# Designing a minibinder for a fungal N-acetyltransferase domain

A methionine on one of the target's strands offers a flexible, oily surface, and the binder's first helix lies across it. The target is an N-acetyltransferase domain-containing protein from the Sordariomyceta fungi, and the sequence shown may be just one of its domains. All structures and binding effects here are computed, not measured.

Target sequence: MLLLRAHDCLPAELRYVRIFVYRYFLCQWAHLCFMAVNPTDSSLIGVIICKLEVHSSHSPPTRRGYIAMLAVASPFRGNGIATSLVKKAVEAMAQRNADEVVLETEETNLPAMRLYERLGFLRSKKLHRYYLNGNSAYRLALPLKKSDPDATLNSFIDDIL

Starting binder, 63 residues: SPGGFTRFQYEFVKPVTTEILKEYPSEETAEMSKRFEKALKEGDVEELIMLFLQALTIDMKNN

In silico complex, binder last:
């Protein structure tokens, strides 16, 4: 069968598509959500779900991108799929003028911490009892600066992508 | 309880998965619904994520 190659999850052979929505909750943010799809059998290998909101407590208000979920099916982990999904989502949020991208992860989730830190995310604070089971999280933040047209934004995006 | 989810993740994964499985009734989705209910009770985040991805695959194949 097609999956006999076992490595159809390689980024060069994968189709990365935006989620057209699940019509209930993603209409606003479908353009920030991506799936990694094996084009041969249409199986879903991974997903990233994001949102972009304005935080009006700042002056000027901050446009904050948020990675709400990142998942890769366990047979396909370790192939750079999660990194590719994050890069696509960050690029989409940057194109929509996000000032930063944030996420939370469990304080003990070292693989996630390493993935995001390699991509330039910085620990911004610890959130006590953040999860429903009472576990704490670190908030990771990636600042996205609006620059003079060519210098800072291009450098920042190049470092991520 | 769904121990490894944030409130947002729970309130996103549960209704999306549930609605897709209802929209495409079959023997497969009925079994998936039973697995999803069990995973919710046990807080089995990996199973919840797996079933969510499988439901999204079904939705994509039917659209």
């Amino acid at each position: 069968m097609l999956l006999l190659r076992a490595h159809d999850c390689l980024p060069a052979e994968l189709r990365y598509v935006r989620i057209f929505v699940y019509r209930y909750f993603l209409c606003q943010w479908a353009h920030l959500c991506f799936m990694a799809v094996n084009p041969t059998d249409s199986s879903l290998i991974g997903v990233i779900i994001c949102k972009l909101e304005v935080h009006s407590s700042h002056s000027p208000p901050t446009r904050r991108g948020y990675i709400a979920m990142l998942a890769v099916a366990s047979p396909f982990r370790g192939n750079g799929i999660a990194t590719s999904l994050v890069k696509k989502a960050v690029e989409a949020m940057a194109q929509r003028n996000a000032d930063e991208v944030v996420l939370e992860t469990e304080e003990t989730n070292l693989p996630a911490m390493r993935l995001y830190e390699r991509l330039g995310f910085l620990r911004s604070k610890k959130l006590h009892r953040y999860y429903l089971n009472g576990n704490s999280a670190y908030r990771l933040a990636l600042p996205l600066k609006k620059s003079d047209p060519d210098a800072t934004l291009n450098s920042f995006i190049d470092d991520i992508l | 309880s769904p121990g490894g989810f944030t409130r947002f993740q729970y309130e996103f994964v549960k209704p999306v998965t549930t609605e897709i499985l209802k929209e495409y009734p079959s023997e497969e989705t009925a079994e998936m619904s039973k697995r999803f209910e069990k995973a919710l009770k046990e807080g089995d985040v990996e199973e919840l994520i797996m079933l969510f991805l499988q439901a999204l695959t079904i939705d994509m194949k039917n659209n």

That methionine is the target's Met69. The binder approaches the site with an N-terminal loop, helix 1 and helix 3. Each round makes one or two substitutions in the best design so far and is judged against that design.

## Helix 3, the N-terminal loop and helix 1

Round 1. What does E46L, in helix 3, do to the binder's predicted affinity for the target?

Result: It lowers it. The binder's Glu46 forms a salt bridge with the target's Arg77, while the leucine variant cannot be placed on the target with confidence. Leucine both removes a charge and adds an oily group, and this round cannot tell which matters. The starting design stays.

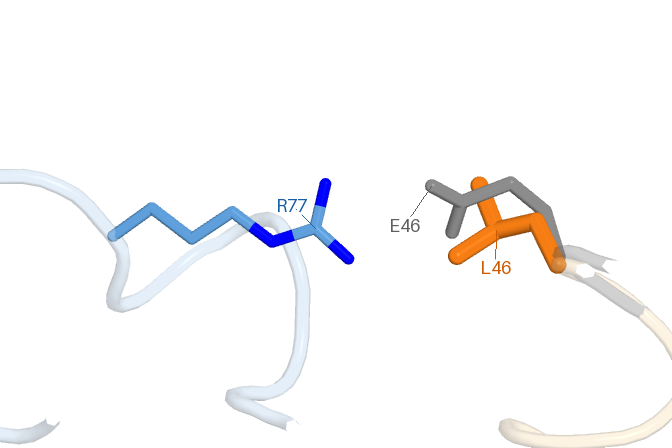
E46L near the target's Arg77, laid onto the earlier pose, with the old side chain gray, the new one orange and target residues blue. Only one of the repeated predictions is pictured each time, with dashes for its possible hydrogen bonds; the description keeps to bonds found in a majority of the models.

Round 2. What is the modelled binding outcome of T6S in the N-terminal loop together with M50E in helix 3?

Result: An improvement, and both substitutions are carried forward. Thr6 only brushes the target's Tyr130 and Tyr131, whereas Ser6 settles against them, and the binder's Tyr10 now meets the target's Leu132. Position 50 stays marginal, trading a light touch on the target's Ser74 for one on Ala73. Losing threonine's methyl group may let the loop lie closer, but neither substitution is tested alone.

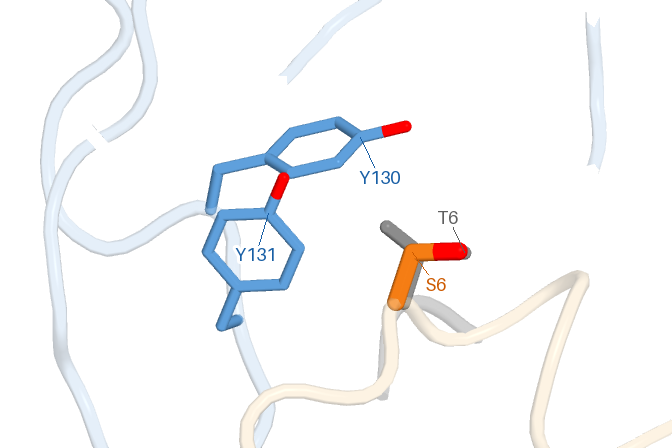
T6S beside the target's Tyr130 and Tyr131.

Round 3. Do F8M and I20E, both in helix 1, give the target a stronger predicted partner?

Result: No, a much weaker one, and the pair is dropped. Beforehand, Phe8 rests on the target's Ala68 and Ile20 on its Tyr24. Afterwards no dependable binding arrangement emerges. Swapping a rigid ring for a flexible chain could hurt, as could putting a charge in a nonpolar contact, and the two effects cannot be separated.

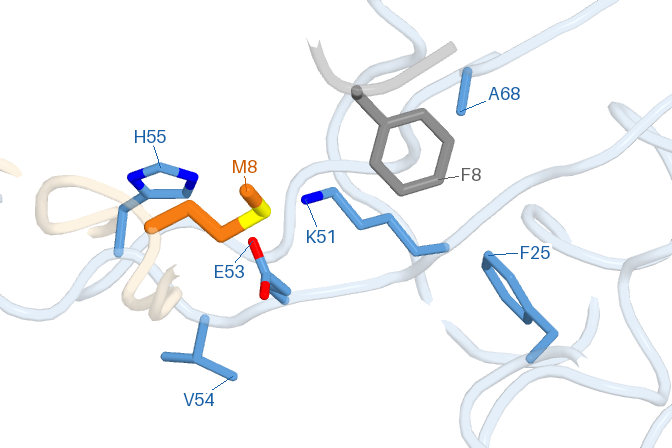
F8M laid onto the earlier pose, with target residues including Phe25, Lys51 and Ala68.

## The end of helix 3 and the rim of the site

Round 4. What does D59G, late in helix 3, do to the computed affinity?

Result: Nothing meaningful, so Asp59 stays. The aspartate forms a salt bridge with the target's Arg23, and glycine makes no lasting contact. The bridge seems to contribute little, perhaps because water competes well for charges at the edge of an interface.

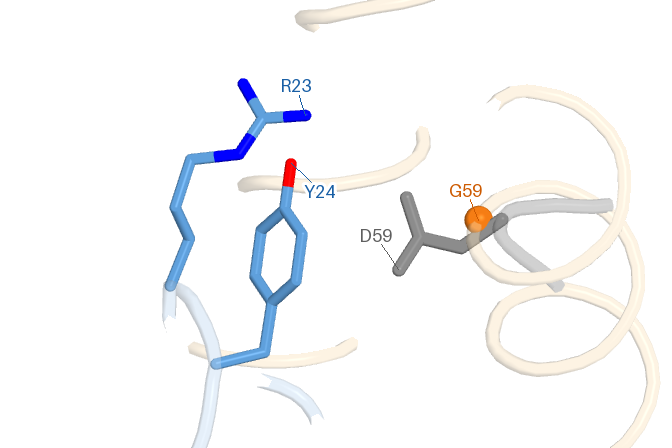
D59G near the target's Arg23 and Tyr24.

Round 5. How is binding expected to change with G3E in the N-terminal loop and T57R in helix 3?

Result: A large reduction, and neither is kept. Gly3 lightly touches the target's Tyr131 and Asn133. Thr57 lies against the target's Ser43 and hydrogen-bonds to the backbone of its Leu44. With long, charged side chains replacing both small residues, the binder's placement becomes uncertain. Either change could be responsible.

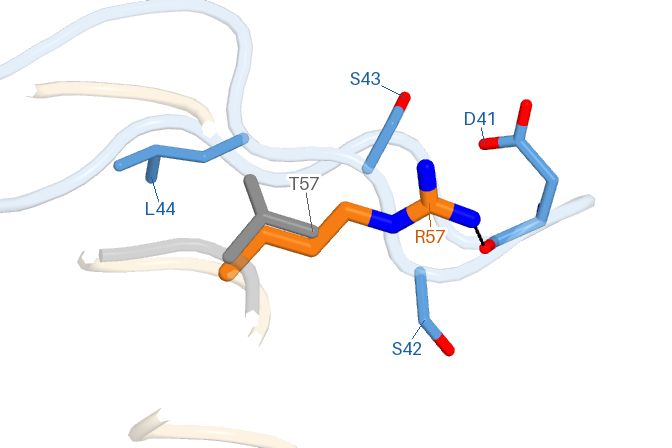
T57R beside the target's Asp41, Ser42, Ser43 and Leu44.

Round 6. Does I20Y, in helix 1, make the binder a stronger partner in the model?

Result: No, a weaker one, so Ile20 remains. Isoleucine and tyrosine both lean on the target's Tyr24, and the contacts therefore do not explain the decline. Offering one aromatic ring to another is no guarantee of a better fit.

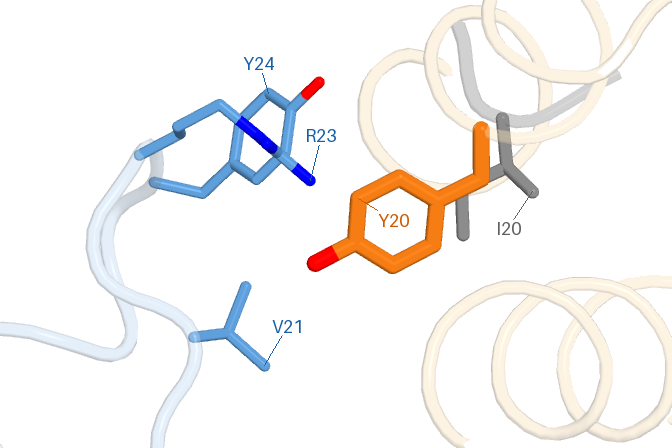
I20Y near the target's Val21, Arg23 and Tyr24.

Round 7. What does M60Y, near the end of helix 3, do to predicted affinity?

Result: It raises it, and Tyr60 joins the best design so far. Met60 rests on the target's Met35, while the tyrosine covers its Val37, Ser42 and Leu44. A broad, rigid ring probably suits this patch, shielding the valine and leucine while its hydroxyl tolerates the polar loop nearby.

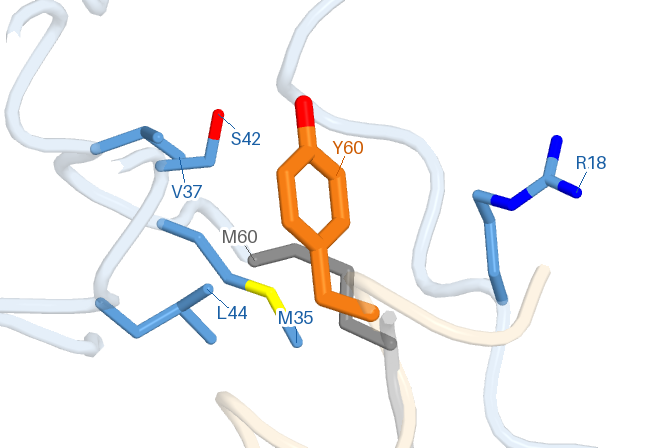
M60Y among the target's Met35, Val37, Ser42 and Leu44.

Round 8. What is the computed binding outcome of E46A, in helix 3?

Result: No meaningful shift, and Glu46 is retained. Alanine gives up the salt bridge to the target's Arg77 and forms nothing stable in its place. Since that costs so little, the decline in round 1 more likely comes from leucine itself than from the missing bridge.

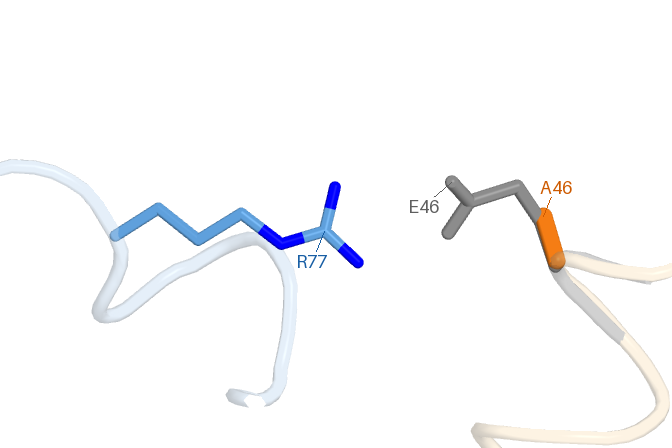
E46A near the target's Arg77.

## The N-terminal loop and helix 1

Round 9. Do P2A and F5A, both in the N-terminal loop, give the target a stronger modelled partner?

Result: No, a far weaker one, and both are discarded. Pro2 has no steady contact, and Ala2 just grazes the target's Glu106 and Asn109. Phe5 makes a backbone-to-backbone hydrogen bond with the target's Leu132, whereas Ala5 only skims its Tyr131.

The binder also shifts. Its Glu19 reaches the target's Tyr24, but Ser6 leaves the target's Tyr130 and Tyr131, and Tyr10 leaves Leu132. Alanine has the same backbone groups as phenylalanine, so the ring may help position the loop for that hydrogen bond, though the proline changes too.

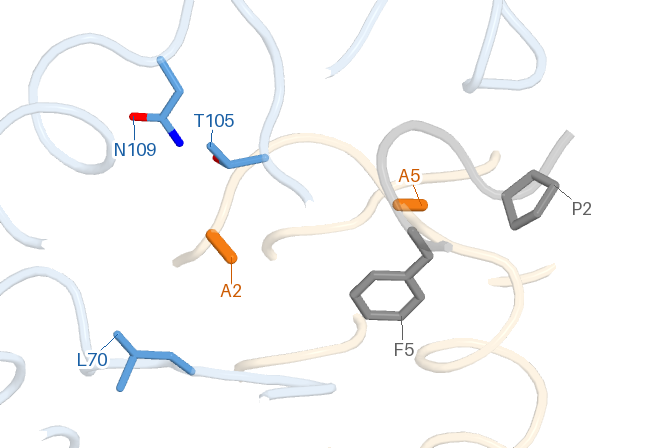
P2A and F5A, with the old binder laid onto the new pose, near the target's Leu70, Thr105 and Asn109.

Round 10. What does P15G, within helix 1, do to the expected affinity?

Result: It raises it, and Gly15 is carried forward. Neither residue holds a steady contact with the target. The gains appear elsewhere: the binder's Gln9 and Phe12 pack against the target's Met69, and Phe52 against its Val47. Proline lacks the backbone NH that a helix uses for hydrogen bonding and tends to kink it. Even glycine, itself a poor helix former, may therefore let helix 1 seat better.

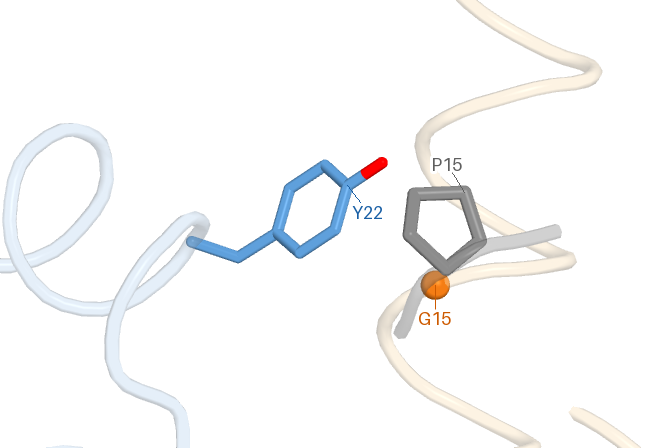
P15G near the target's Tyr22.

Round 11. What is the predicted binding outcome of P2A on its own?

Result: No meaningful shift, so Pro2 stays. The proline's faint contact with the target's Glu106 disappears, as does the packing of the binder's Phe12 on the target's Met69. This points to F5A as the likelier cause of the loss in round 9, although the background now includes Gly15.

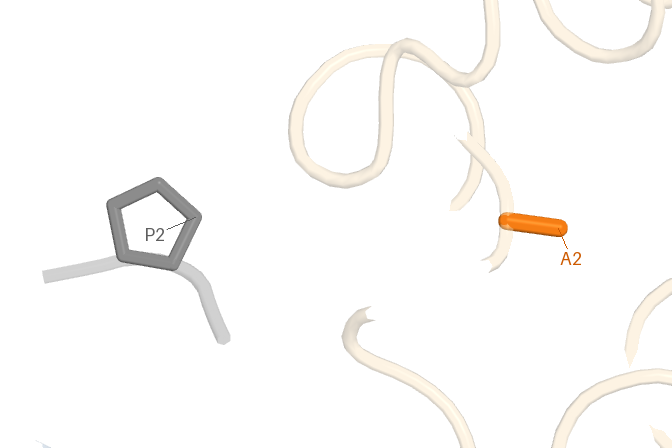
P2A, with the old binder laid onto the new pose and no target residue close enough to draw.

## The middle of helix 3

Round 12. Does L53Y give the target a stronger computed partner?

Result: No, a much weaker one, and Leu53 stays. Leucine sits on the target's Ala73. Tyrosine spreads over its Leu44, Ala71 and Ala73, while the binder's Tyr60 picks up contacts with the target's Val17 and Ser42 and a hydrogen bond to Arg15.

However, the binder's Phe12 loses the target's Met69, Phe52 loses Val47, and Glu46 loses its bridge to Arg77. The larger ring probably acts as a wedge, gaining local contact at the expense of the wider fit.

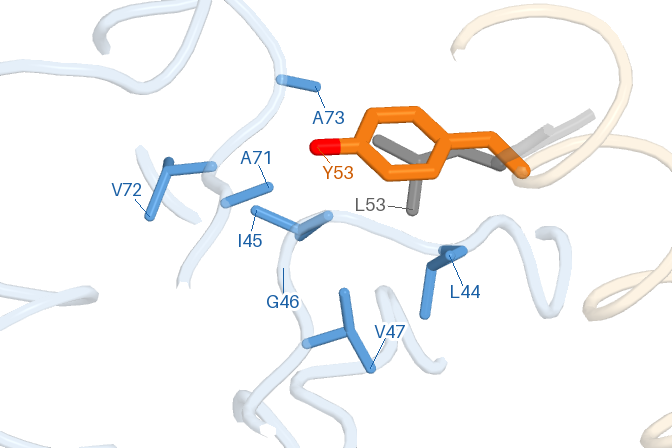
L53Y among target residues including Leu44, Val47, Ala71 and Ala73.

Round 13. What does T57R alone do to the modelled affinity?

Result: It lowers it sharply, so Thr57 is kept. Arginine still touches the target's Ser43 but lacks threonine's hydrogen bond to the Leu44 backbone. The binder's Tyr60 also comes off Leu44, and its Lys61 loses a hydrogen bond to the backbone of the target's Asp41. A short hydroxyl side chain seems to hold this end of the helix close. T57R could account for round 5 by itself, leaving the effect of G3E unknown.

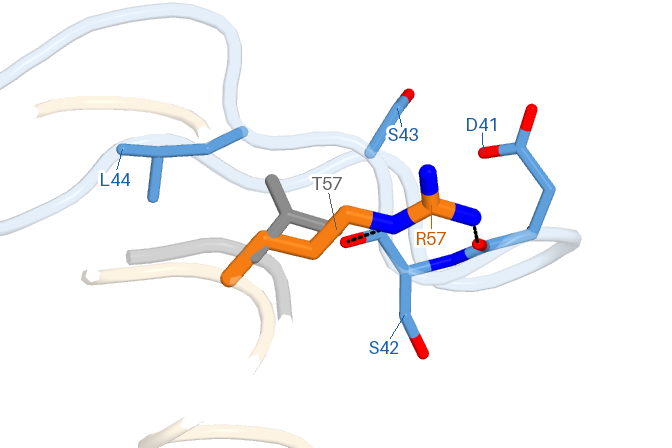
T57R against the target's loop from Asp41 to Leu44.

Round 14. What binding outcome is expected from L53K?

Result: A large reduction, and the lysine is not kept. It meets the target's Leu44 instead of Ala73, and the whole binder moves. The binder's Phe8 trades the target's Phe25 for Trp29 and Lys51, and Leu56 reaches the target's Ile19. The Phe12 packing on Met69 and the Glu46 bridge to Arg77 are both lost. Taken with round 12, this suggests that position 53 needs a compact nonpolar side chain, with little room for a ring or a charge.

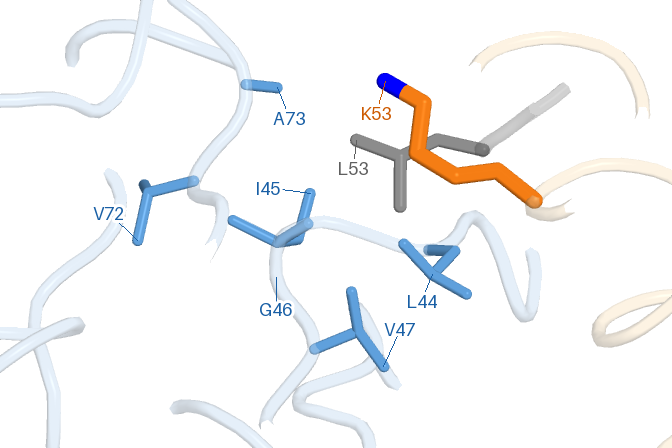
L53K near the target's Leu44, Val47 and Ala73.

## Around the target's Met69 and Arg77

Round 15. Does Q9R, in helix 1, make a stronger predicted partner?

Result: No, a far weaker one, so Gln9 remains. Glutamine hydrogen-bonds to the backbone of the target's Ala68 and lies against Met69. Arginine touches both without forming that bond. The binder's Phe8, Phe12 and Phe52 also lose their packing on the target's Phe25, Met69 and Val47, respectively. The neutral amide apparently fits a spot where a longer, charged group unsettles the surrounding rings.

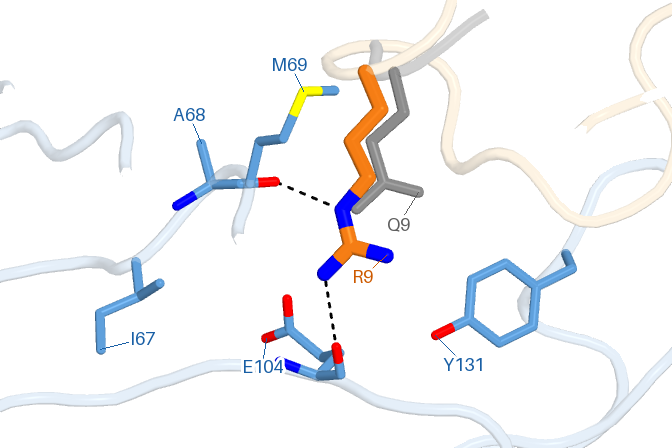
Q9R among target residues including Ala68, Met69 and Glu104.

Round 16. What does V13M, in helix 1, do to the computed affinity?

Result: Nothing meaningful, and Val13 stays. Valine packs against the target's Met69, while methionine only grazes it, and the binder's Phe52 slips off the target's Val47. The position seems to tolerate a longer nonpolar chain without profiting from it.

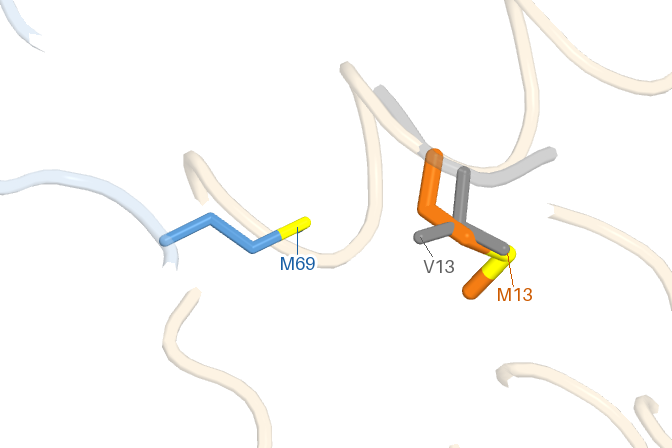
V13M beside the target's Met69.

Round 17. What is the modelled binding outcome of E46L in the present background?

Result: A reduction, so Glu46 is kept. Leucine only brushes the target's Arg77, with no salt bridge. New hydrogen bonds from the binder's Glu50 to the target's Ser74, and a bridge from Asp59 to the target's Arg23, do not compensate. As alanine is tolerated here, the likely problem is a bulky oily group in polar surroundings.

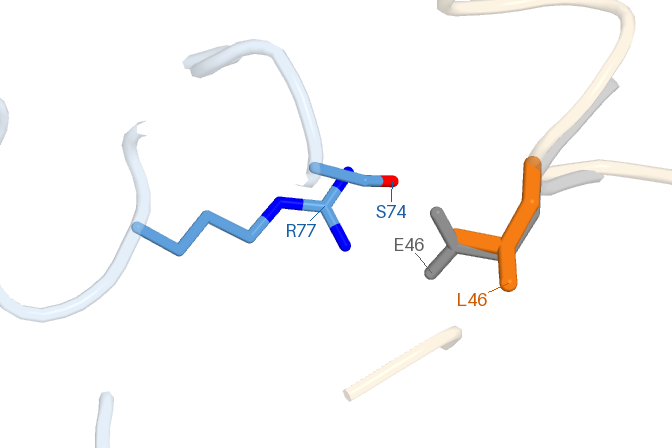
E46L near the target's Ser74 and Arg77.

## What the target wants from a binder

The best design overall comes from round 10 and carries T6S, P15G, M50E and M60Y. It is predicted to bind far better than the starting design, with a confidently modelled interface.

Final binder: SPGGFSRFQYEFVKGVTTEILKEYPSEETAEMSKRFEKALKEGDVEELIELFLQALTIDYKNN

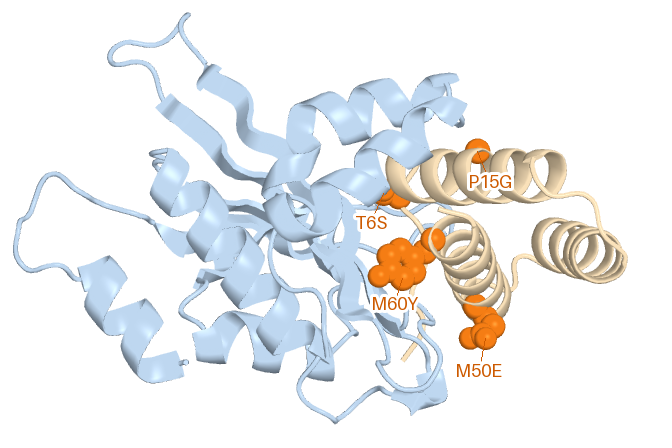
The whole final complex, with the target pale blue, the binder pale orange and side chains that differ from the start as orange spheres.

The predictions favor a nonpolar core rich in aromatic rings. The binder's Phe12 lies among the target's Tyr22, Phe25, Leu26, Ile49 and Met69. Beside it, Phe8 covers the target's Phe25 and Ala68, and Phe52 covers Val47 and Met69. Along helix 3, the models prefer a compact leucine at 53, facing the target's Ala73, and tyrosine over methionine at 60, facing its Val37 and Leu44.

They also favor neutral polar side chains that reach the target's backbone: Gln9 to Ala68 and Thr57 to Leu44. The N-terminal loop does best lying along the target's Tyr130 to Leu132, probably helped by Phe5 and perhaps by a small serine at 6. Helix 1 fares better with glycine than proline at 15.

The salt bridges from binder positions 46 and 59 each appear dispensable. The changes to avoid, on these predictions, are arginine at 9 or 57, tyrosine or lysine at 53, tyrosine at 20 and leucine at 46.